Biochemist: The target is KhpA, a bacterial RNA-binding protein, and the binder is a nanobody.

The target sequence, possibly just one domain, is: MGEQSQSVDVRALIEQIAKALVDAPEEVSVEQIEGETTVFELTVAPDDLGKVIGRQGRVARALRALVGAAGIRARKRFGLEIIE

The starting nanobody is: EVQLLESGGGEVQPGGSLRLSCAASGFTISSNSMSWYRQAPGKQREWVSTIFASGSTAYAESVKGRFTISRDNAKNTLYLQMSSLRAEDTAVYYCAAVVYVGGGEDDETSYSKRYWGQGTLVTVKP

Predicted starting complex, target first:
């Protein structure tokens, strides 16, 4: 697994998706904190919080589902924190 | 009102030890992620360690084996035990908390805000 030439950078993927959704993409950052669970901390400008949450939370729910699925494929627990 | 107050910084010889404290108010530290960051003069602030609500911990590679993050939930206080200190550990150390602010009624739509303390200076003398 660690010797494969291809791997998905989930941190970068989350970052690109968030930048596509917000008005201030330069304020988007994602930190990856690796422990027993790997947590991705997505920070956006406060005025953009609604864009990464979405109406009725639809965007946040989708982001968390995708991150969770990526964790299953990597055989790791992944989590997402959305930070304003 | 969320407040974080660091203490325990000071001067120490190489190889020495210090224990930093961060007294938290306005939220319960056991329910949130708590972290230490540091910023050396002229450098960007860097992550040092995190303790999650679950109690699991994570460390930056540069401090593994030398620093231990812990908390006392009854005192609502976060700690960083630093040992085997080196000159490159000289920095202002910041306590940080990621605290749930709101969102939908389930955890999948929740969001948080990061709060910072004022910092405490650690100087490792040459």
């Amino acid at each position: 697994m660690g010797e494969q030439s291809q791997s998905v950078d989930v941190r970068a993927l989350i970052e690109q998706i968030a930048k596509a959704l917000v008005d201030a993409p330069e304020e988007v950052s994602v930190e990856q904190i690796e422990g027993e669970t790997t947590v991705f901390e997505l920070t956006v400008a406060p005025d953009d919080l609604g864009k990464v949450i979405g109406r009725q939370g639809r965007v946040a729910r989708a982001l968390r589902a995708l991150v969770g699925a990526a964790g299953i494929r990597a055989r790791k627990r992944f989590g997402l924190e959305i930070i304003e | 009102e969320v407040q974080l107050l660091e203490s325990g910084g000071g001067e120490v010889q190489p190889g020495g030890s210090l224990r930093l404290s961060c007294a938290a108010s306005g939220f319960t530290i056991s329910s949130n992620s708590m972290s230490w960051y540091r910023q050396a003069p002229g450098k960007q602030r860097e992550w040092v360690s995190t303790i999650f609500a679950s109690g699991s911990t994570a460390y930056a590679e540069s401090v593994k084996g030398r620093f231990t993050i812990s908390r006392d939930n009854a005192k609502n206080t976060l700690y960083l035990q630093m040992s085997s200190l080196r000159a490159e550990d000289t920095a202002v150390y910041y306590c940080a908390a990621v605290v749930y602010v709101g969102g939908g009624e389930d955890d999948e739509t929740s969001y948080s805000k990061r709060y910072w303390g004022q910092g405490t200076l650690v100087t490792v003398k040459p």

Where do they meet?

Structural biologist: At a site where strands bearing glutamates and hydrophobic residues lie beside a helical surface bearing arginines. All structures and binding changes here are computed, not measured. Numbering is sequential along each chain and follows no antibody scheme.

The nanobody's CDR3 makes most of the contacts, reaching from the target's R61 and R64 to its strand at E81 to I83. The binder's framework W47 and CDR2 F52 rest against the target's I33. Each mutant is compared with the baseline, the best design so far.

Biochemist: What does R114→W do in CDR3?

Structural biologist: Predicted affinity is far lower. The binder's R114 forms a salt bridge with the target's E41 and lies against I83. The mutant cannot be placed reliably, so its contacts are unknown, but trading a positive charge for a bulky ring plausibly suits this acidic spot poorly. Arginine stays.

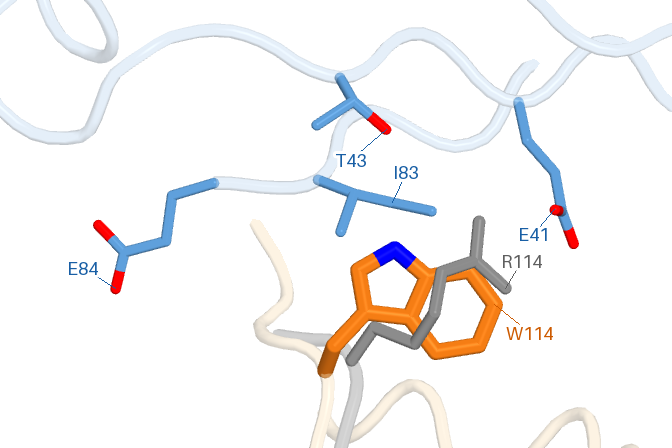
R114→W near E41, T43, I83 and E84, with the old side chain gray, the new one orange and target residues blue. Here and below, any dashes link polar atoms that lie close in one sampled model; the discussion ignores those that don't recur across predictions.

Biochemist: And S112→Q, in the same loop?

Structural biologist: The modelled interaction gets weaker. Serine hydrogen-bonds to the target's E81 while its backbone pairs with I82 and E84. Glutamine keeps the backbone pairing but only leans on E81, and the binder's T109 and K113 lose contact with the target's G57 and E84, respectively. The longer side chain seems to fit less well, so serine remains.

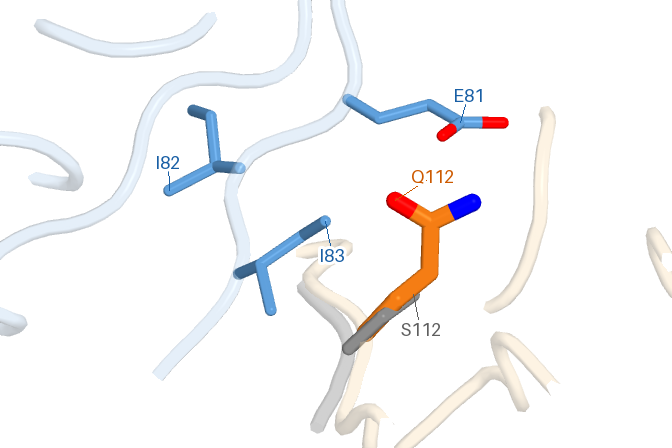
S112→Q beside the target's E81, I82 and I83.

Biochemist: What about R114→K?

Structural biologist: This mutant is expected to be a stronger binder, and it becomes the baseline. Lysine keeps the salt bridge to the target's E41 and the packing against I83, and adds a bridge to E31. The binder's framework Y37 now touches E31 too. Lysine's compact charged tip may sit between these glutamates better than arginine's broad one.

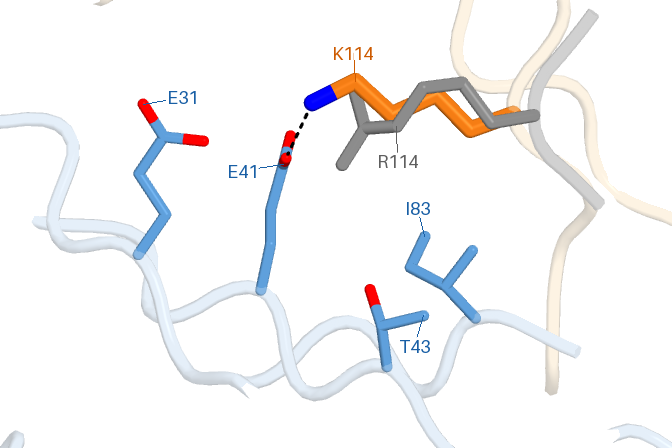
R114→K with the target's E31, E41, T43 and I83.

Biochemist: How does A58→D in CDR2 fare?

Structural biologist: Predicted affinity is about the same, so alanine stays. It only grazes the target's I33, E34 and G35, whereas aspartate rests against G35 and E36 and hydrogen-bonds to the backbone of E36 and T37. However, it also brings a negative charge close to E36, which may cancel the benefit.

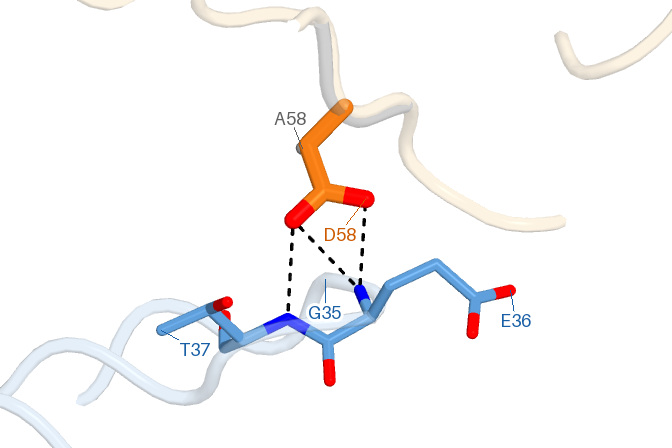
A58→D near the target's G35, E36 and T37, with the old binder laid onto the new pose.

Biochemist: And Y100→N in CDR3?

Structural biologist: The modelled interface improves, and the mutation is carried forward. Neither residue touches the target consistently, so the contacts don't explain the gain.

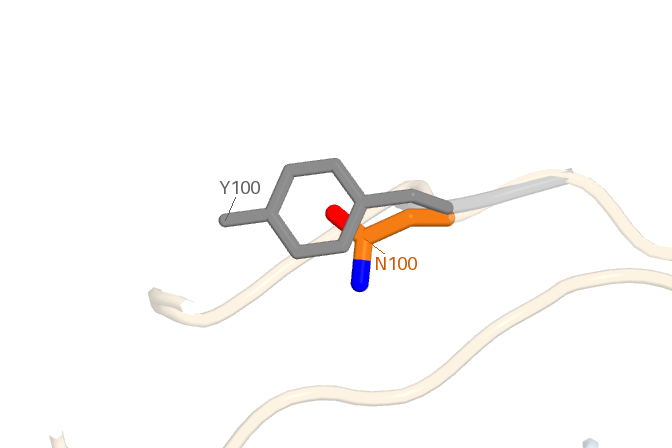
Y100→N, with no target residue close enough to draw.

Biochemist: What happens with F52→W in CDR2 and E108→V in CDR3 together?

Structural biologist: Predicted affinity is higher, and both join the baseline. Just before this change, F52 packs only against the target's V39, while the larger tryptophan covers I33 and G35 as well. V108 keeps the backbone hydrogen bond to the target's R64 and adds packing against R61, although the binder's T109 leaves G57. Broader packing probably helps, but neither mutation can take the credit alone.

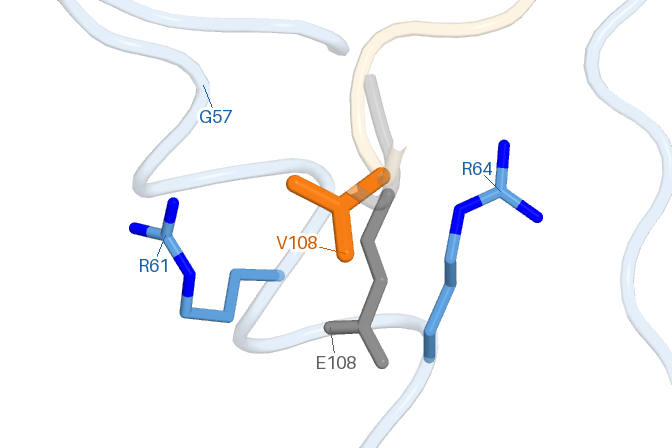
E108→V beside the target's G57, R61 and R64.

Biochemist: What does K113→R do in CDR3?

Structural biologist: The modelled interaction is essentially unchanged, and lysine is retained. Packing against the target's E84 becomes a salt bridge. Charges must shed water to pair up, which may be why this brings no clear gain.

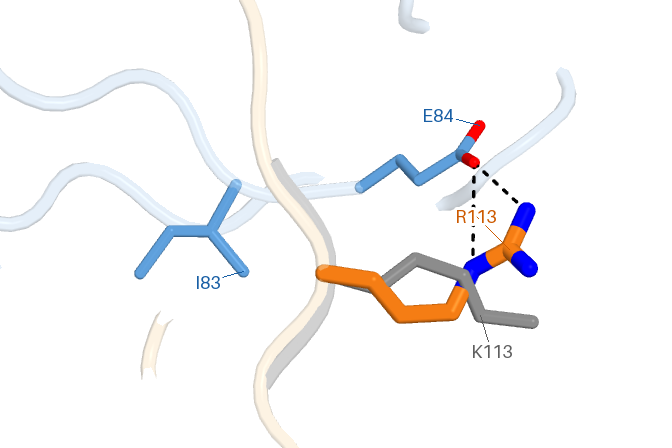
K113→R next to the target's I83 and E84.

Biochemist: And S112→D with K114→V?

Structural biologist: That mutant is far less likely to bind, by the model, and is dropped. It has no dependable predicted arrangement on the target. Aspartate would put a negative charge where serine bonds to the target's E81, and valine cannot replace lysine's salt bridges to E31 and E41. Either or both could be responsible.

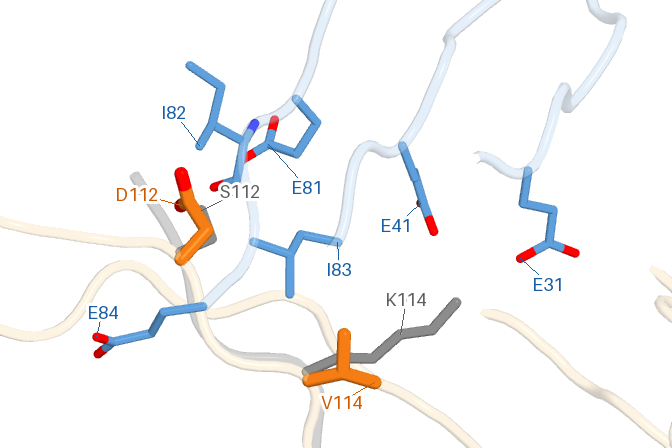
S112→D and K114→V laid onto the earlier design's pose, near the target's E31, E41 and E81 to E84.

Biochemist: How about Y111→L in CDR3?

Structural biologist: The modelled interface deteriorates sharply, so tyrosine stays. Its ring lies against the target's L49, I82 and E84, while leucine touches I53 and I82. The binder's V98 and K114 also come away from the target's I83, and new contacts from its S56 and V101 don't compensate. A flat aromatic ring may be needed to seat this part of the loop.

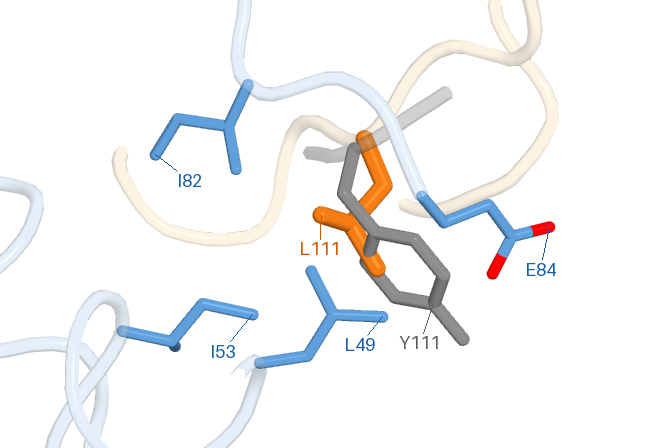
Y111→L among the target's L49, I53, I82 and E84.

Biochemist: What comes of S56→K in CDR2 plus S110→D in CDR3?

Structural biologist: The pair is expected to make a weaker binder, and neither is kept. S56 scarcely reaches the target's E36. Lysine forms a salt bridge with it, but also approaches the positive R77. D110 keeps the backbone hydrogen bond to the target's R64 but loses serine's side-chain bond, and the binder's W52 slips off G35. The two mutations' effects can't be separated.

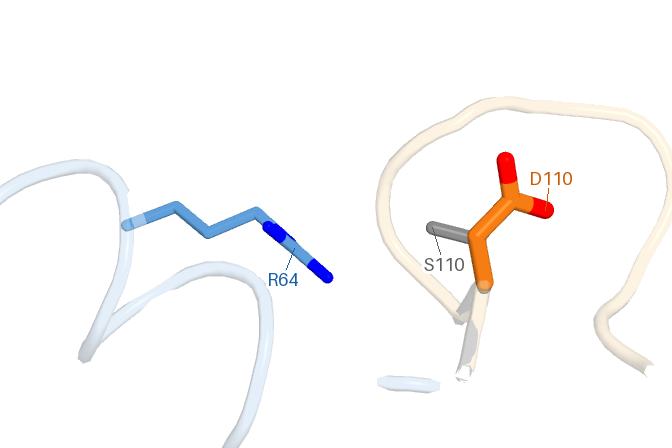
S110→D beside the target's R64.

Biochemist: And V108→Y?

Structural biologist: Predicted affinity hardly moves, so valine remains. Tyrosine extends the packing from the target's R61 to R64, but the backbone hydrogen bond to R64 disappears, as does the side-chain bond from the binder's S110. The gains and losses may balance.

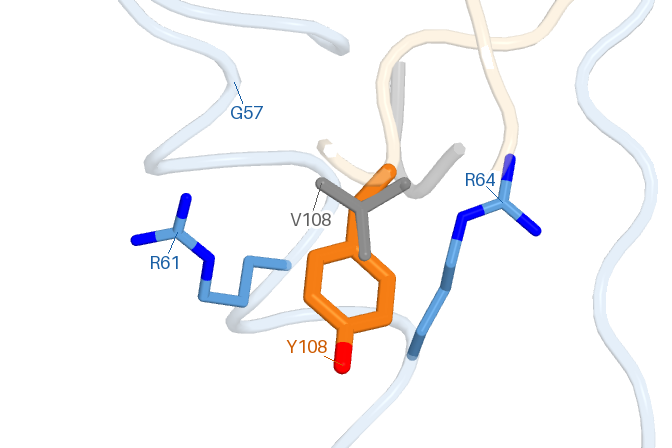
V108→Y near the target's G57, R61 and R64.

Biochemist: What about V108→L?

Structural biologist: It is about as likely to bind, by the model, and the baseline stands. Leucine keeps valine's contacts and adds packing against the target's R64. The binder's T109 shifts from the target's I53 to G57, while its Y111 picks up I53. Extra bulk here seems to earn little.

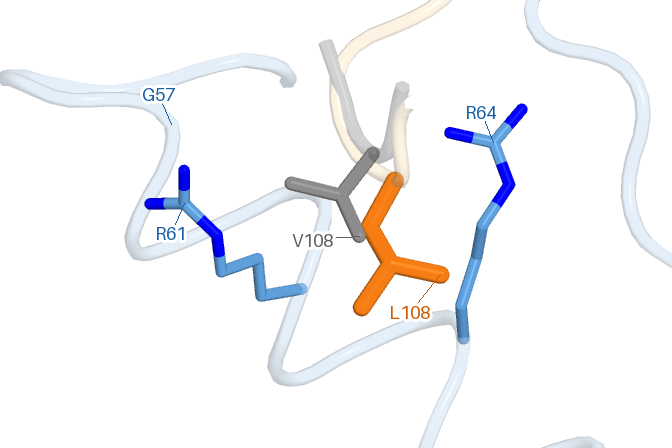
V108→L with the target's G57, R61 and R64.

Biochemist: And S31→I in CDR1 together with V108→E?

Structural biologist: The modelled interaction stays about level, and neither is adopted. Binder position 31 makes no lasting target contact with either residue. The restored glutamate adds a salt bridge to the target's R61, while the binder's S110 loses its side-chain bond to R64. This hints that W52 mattered more in the earlier pairing with V108, though the change at 31 prevents a clean comparison.

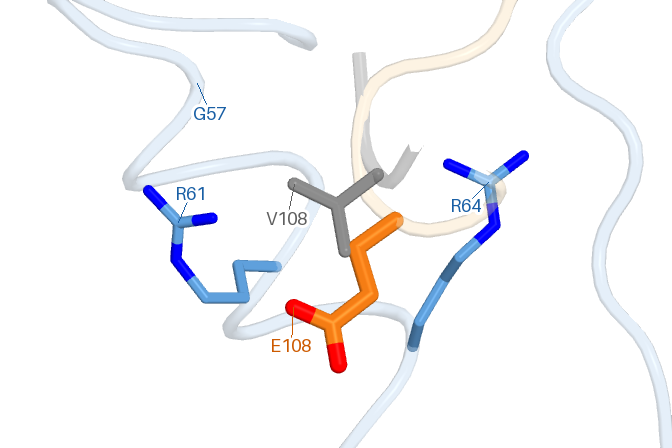
V108→E alongside the target's G57, R61 and R64.

Biochemist: How does Y111→F fare?

Structural biologist: Predicted affinity is much the same, and tyrosine is retained. Phenylalanine touches the same target residues, L49, I82 and E84. Set beside the leucine result, this suggests that the ring matters and the hydroxyl is dispensable.

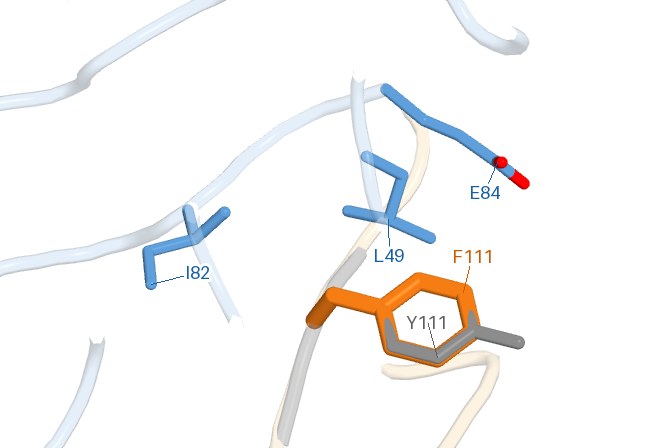
Y111→F against the target's L49, I82 and E84.

Biochemist: What does T50→D do in CDR2?

Structural biologist: The modelled interaction gets weaker, so threonine stays. It only brushes the target's I33. Aspartate packs against that residue, and the binder's S56 gains a hydrogen bond to E36, but the new carboxylate sits near the target's E41. Repulsion may outweigh the added contacts.

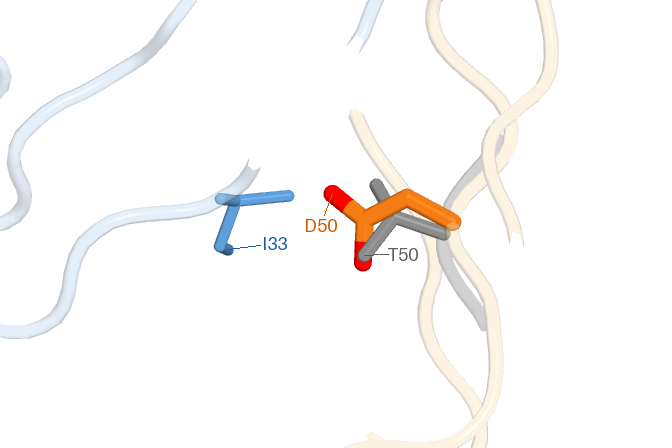
T50→D beside the target's I33.

Biochemist: And T50→L combined with S110→Y?

Structural biologist: This is expected to be a much weaker binder, and it is set aside. Leucine packs more closely against the target's I33. Tyrosine keeps the hydrogen bonds to R64, lies against it and bonds to the backbone of L80. Yet the binder's W52 trades the target's I33 and G35 for T37, and its K114 loses I83. The added bulk may displace more valuable contacts, though which mutation does so is unclear.

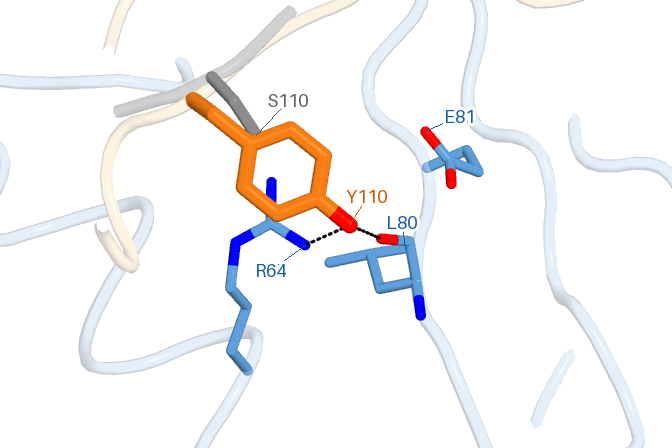
S110→Y near the target's R64, L80 and E81.

Biochemist: What about S112→I?

Structural biologist: Predicted affinity is far lower, and serine is kept. No trustworthy placement emerges for the mutant. Isoleucine cannot make serine's hydrogen bond to the target's E81, and its branched side chain may crowd the backbone pairing with I82 and E84. Together with the glutamate-facing glutamine and aspartate mutants, it points toward a small, neutral, polar residue here.

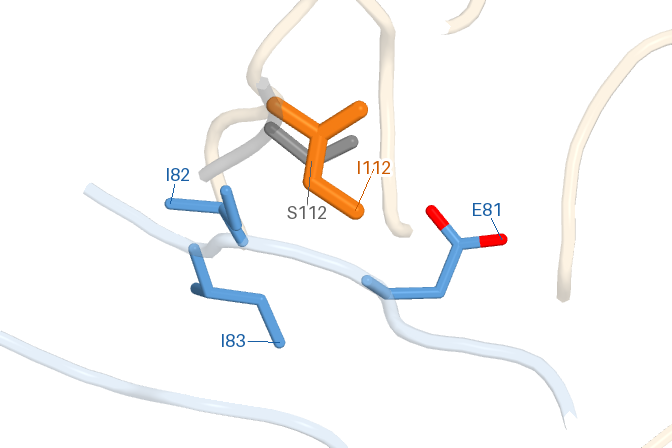
S112→I with the target's E81, I82 and I83.

Biochemist: And W52→E in CDR2 with V98→K in CDR3?

Structural biologist: The modelled interface deteriorates, so the baseline holds. K98 keeps valine's packing against the target's E81 and I83 and adds salt bridges to E41 and E81. But E52 gives up all of tryptophan's contacts with I33, G35 and V39, and the binder's S110 and S112 lose their side-chain bonds to the target's R64 and E81. The new bridges apparently cannot repay those losses, and the effect of K98 alone is unknown.

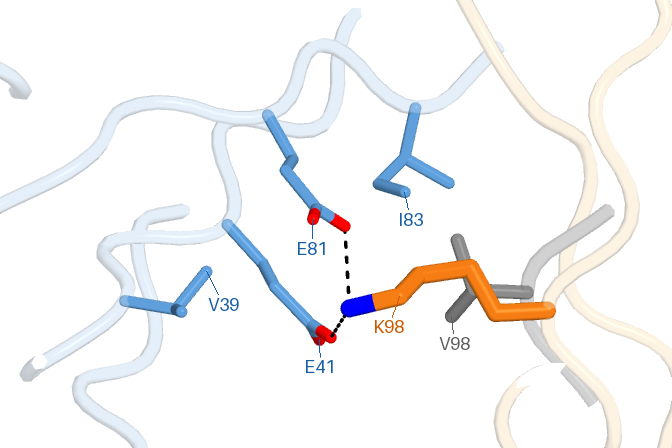
V98→K among the target's V39, E41, E81 and I83.

Biochemist: Which design comes out best overall?

Structural biologist: The one carrying F52→W, Y100→N, E108→V and R114→K. Its predicted affinity is far higher than the starting nanobody's, and its interface is modelled with confidence.

Its sequence is: EVQLLESGGGEVQPGGSLRLSCAASGFTISSNSMSWYRQAPGKQREWVSTIWASGSTAYAESVKGRFTISRDNAKNTLYLQMSSLRAEDTAVYYCAAVVNVGGGEDDVTSYSKKYWGQGTLVTVKP

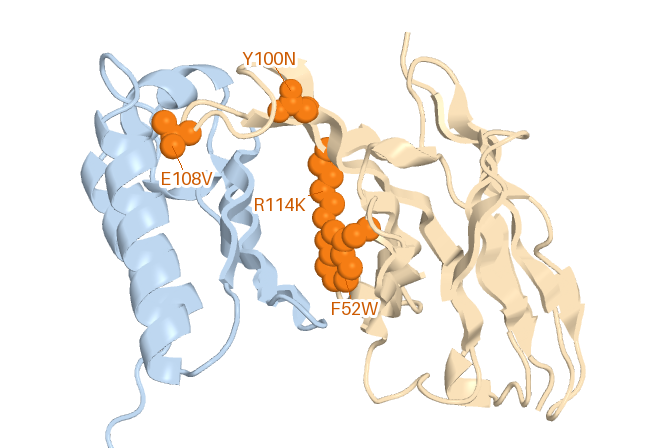
The final complex, with the target pale blue, the binder pale orange and the side chains that differ from the start as orange spheres.

Biochemist: So what does this target want from a binder?

Structural biologist: The predictions favor a CDR3 that pairs its backbone with the target's I82 and E84, with a small serine at binder position 112 bonding to E81. They favor an aromatic ring at 111, either tyrosine or phenylalanine, against the target's L49 and I82. At 114 they favor a positive charge, preferably lysine, reaching the target's E31 and E41.

Around that core, the preferred design lays W52 over the target's I33, G35 and V39, rests V98 against I83 and bonds S110 to R64. Binder position 108 accepts varied side chains, 113 takes lysine or arginine, and asparagine is favored over tyrosine at 100 without any steady contact.

The predictions argue against removing the charge at 114, losing the ring at 111, enlarging 112 or putting an acid at 50, near the target's E41. Enlarging 50 and 110 together is also disfavored. In these models, an added contact seems to be worth little if it costs the packing and hydrogen bonds already in place.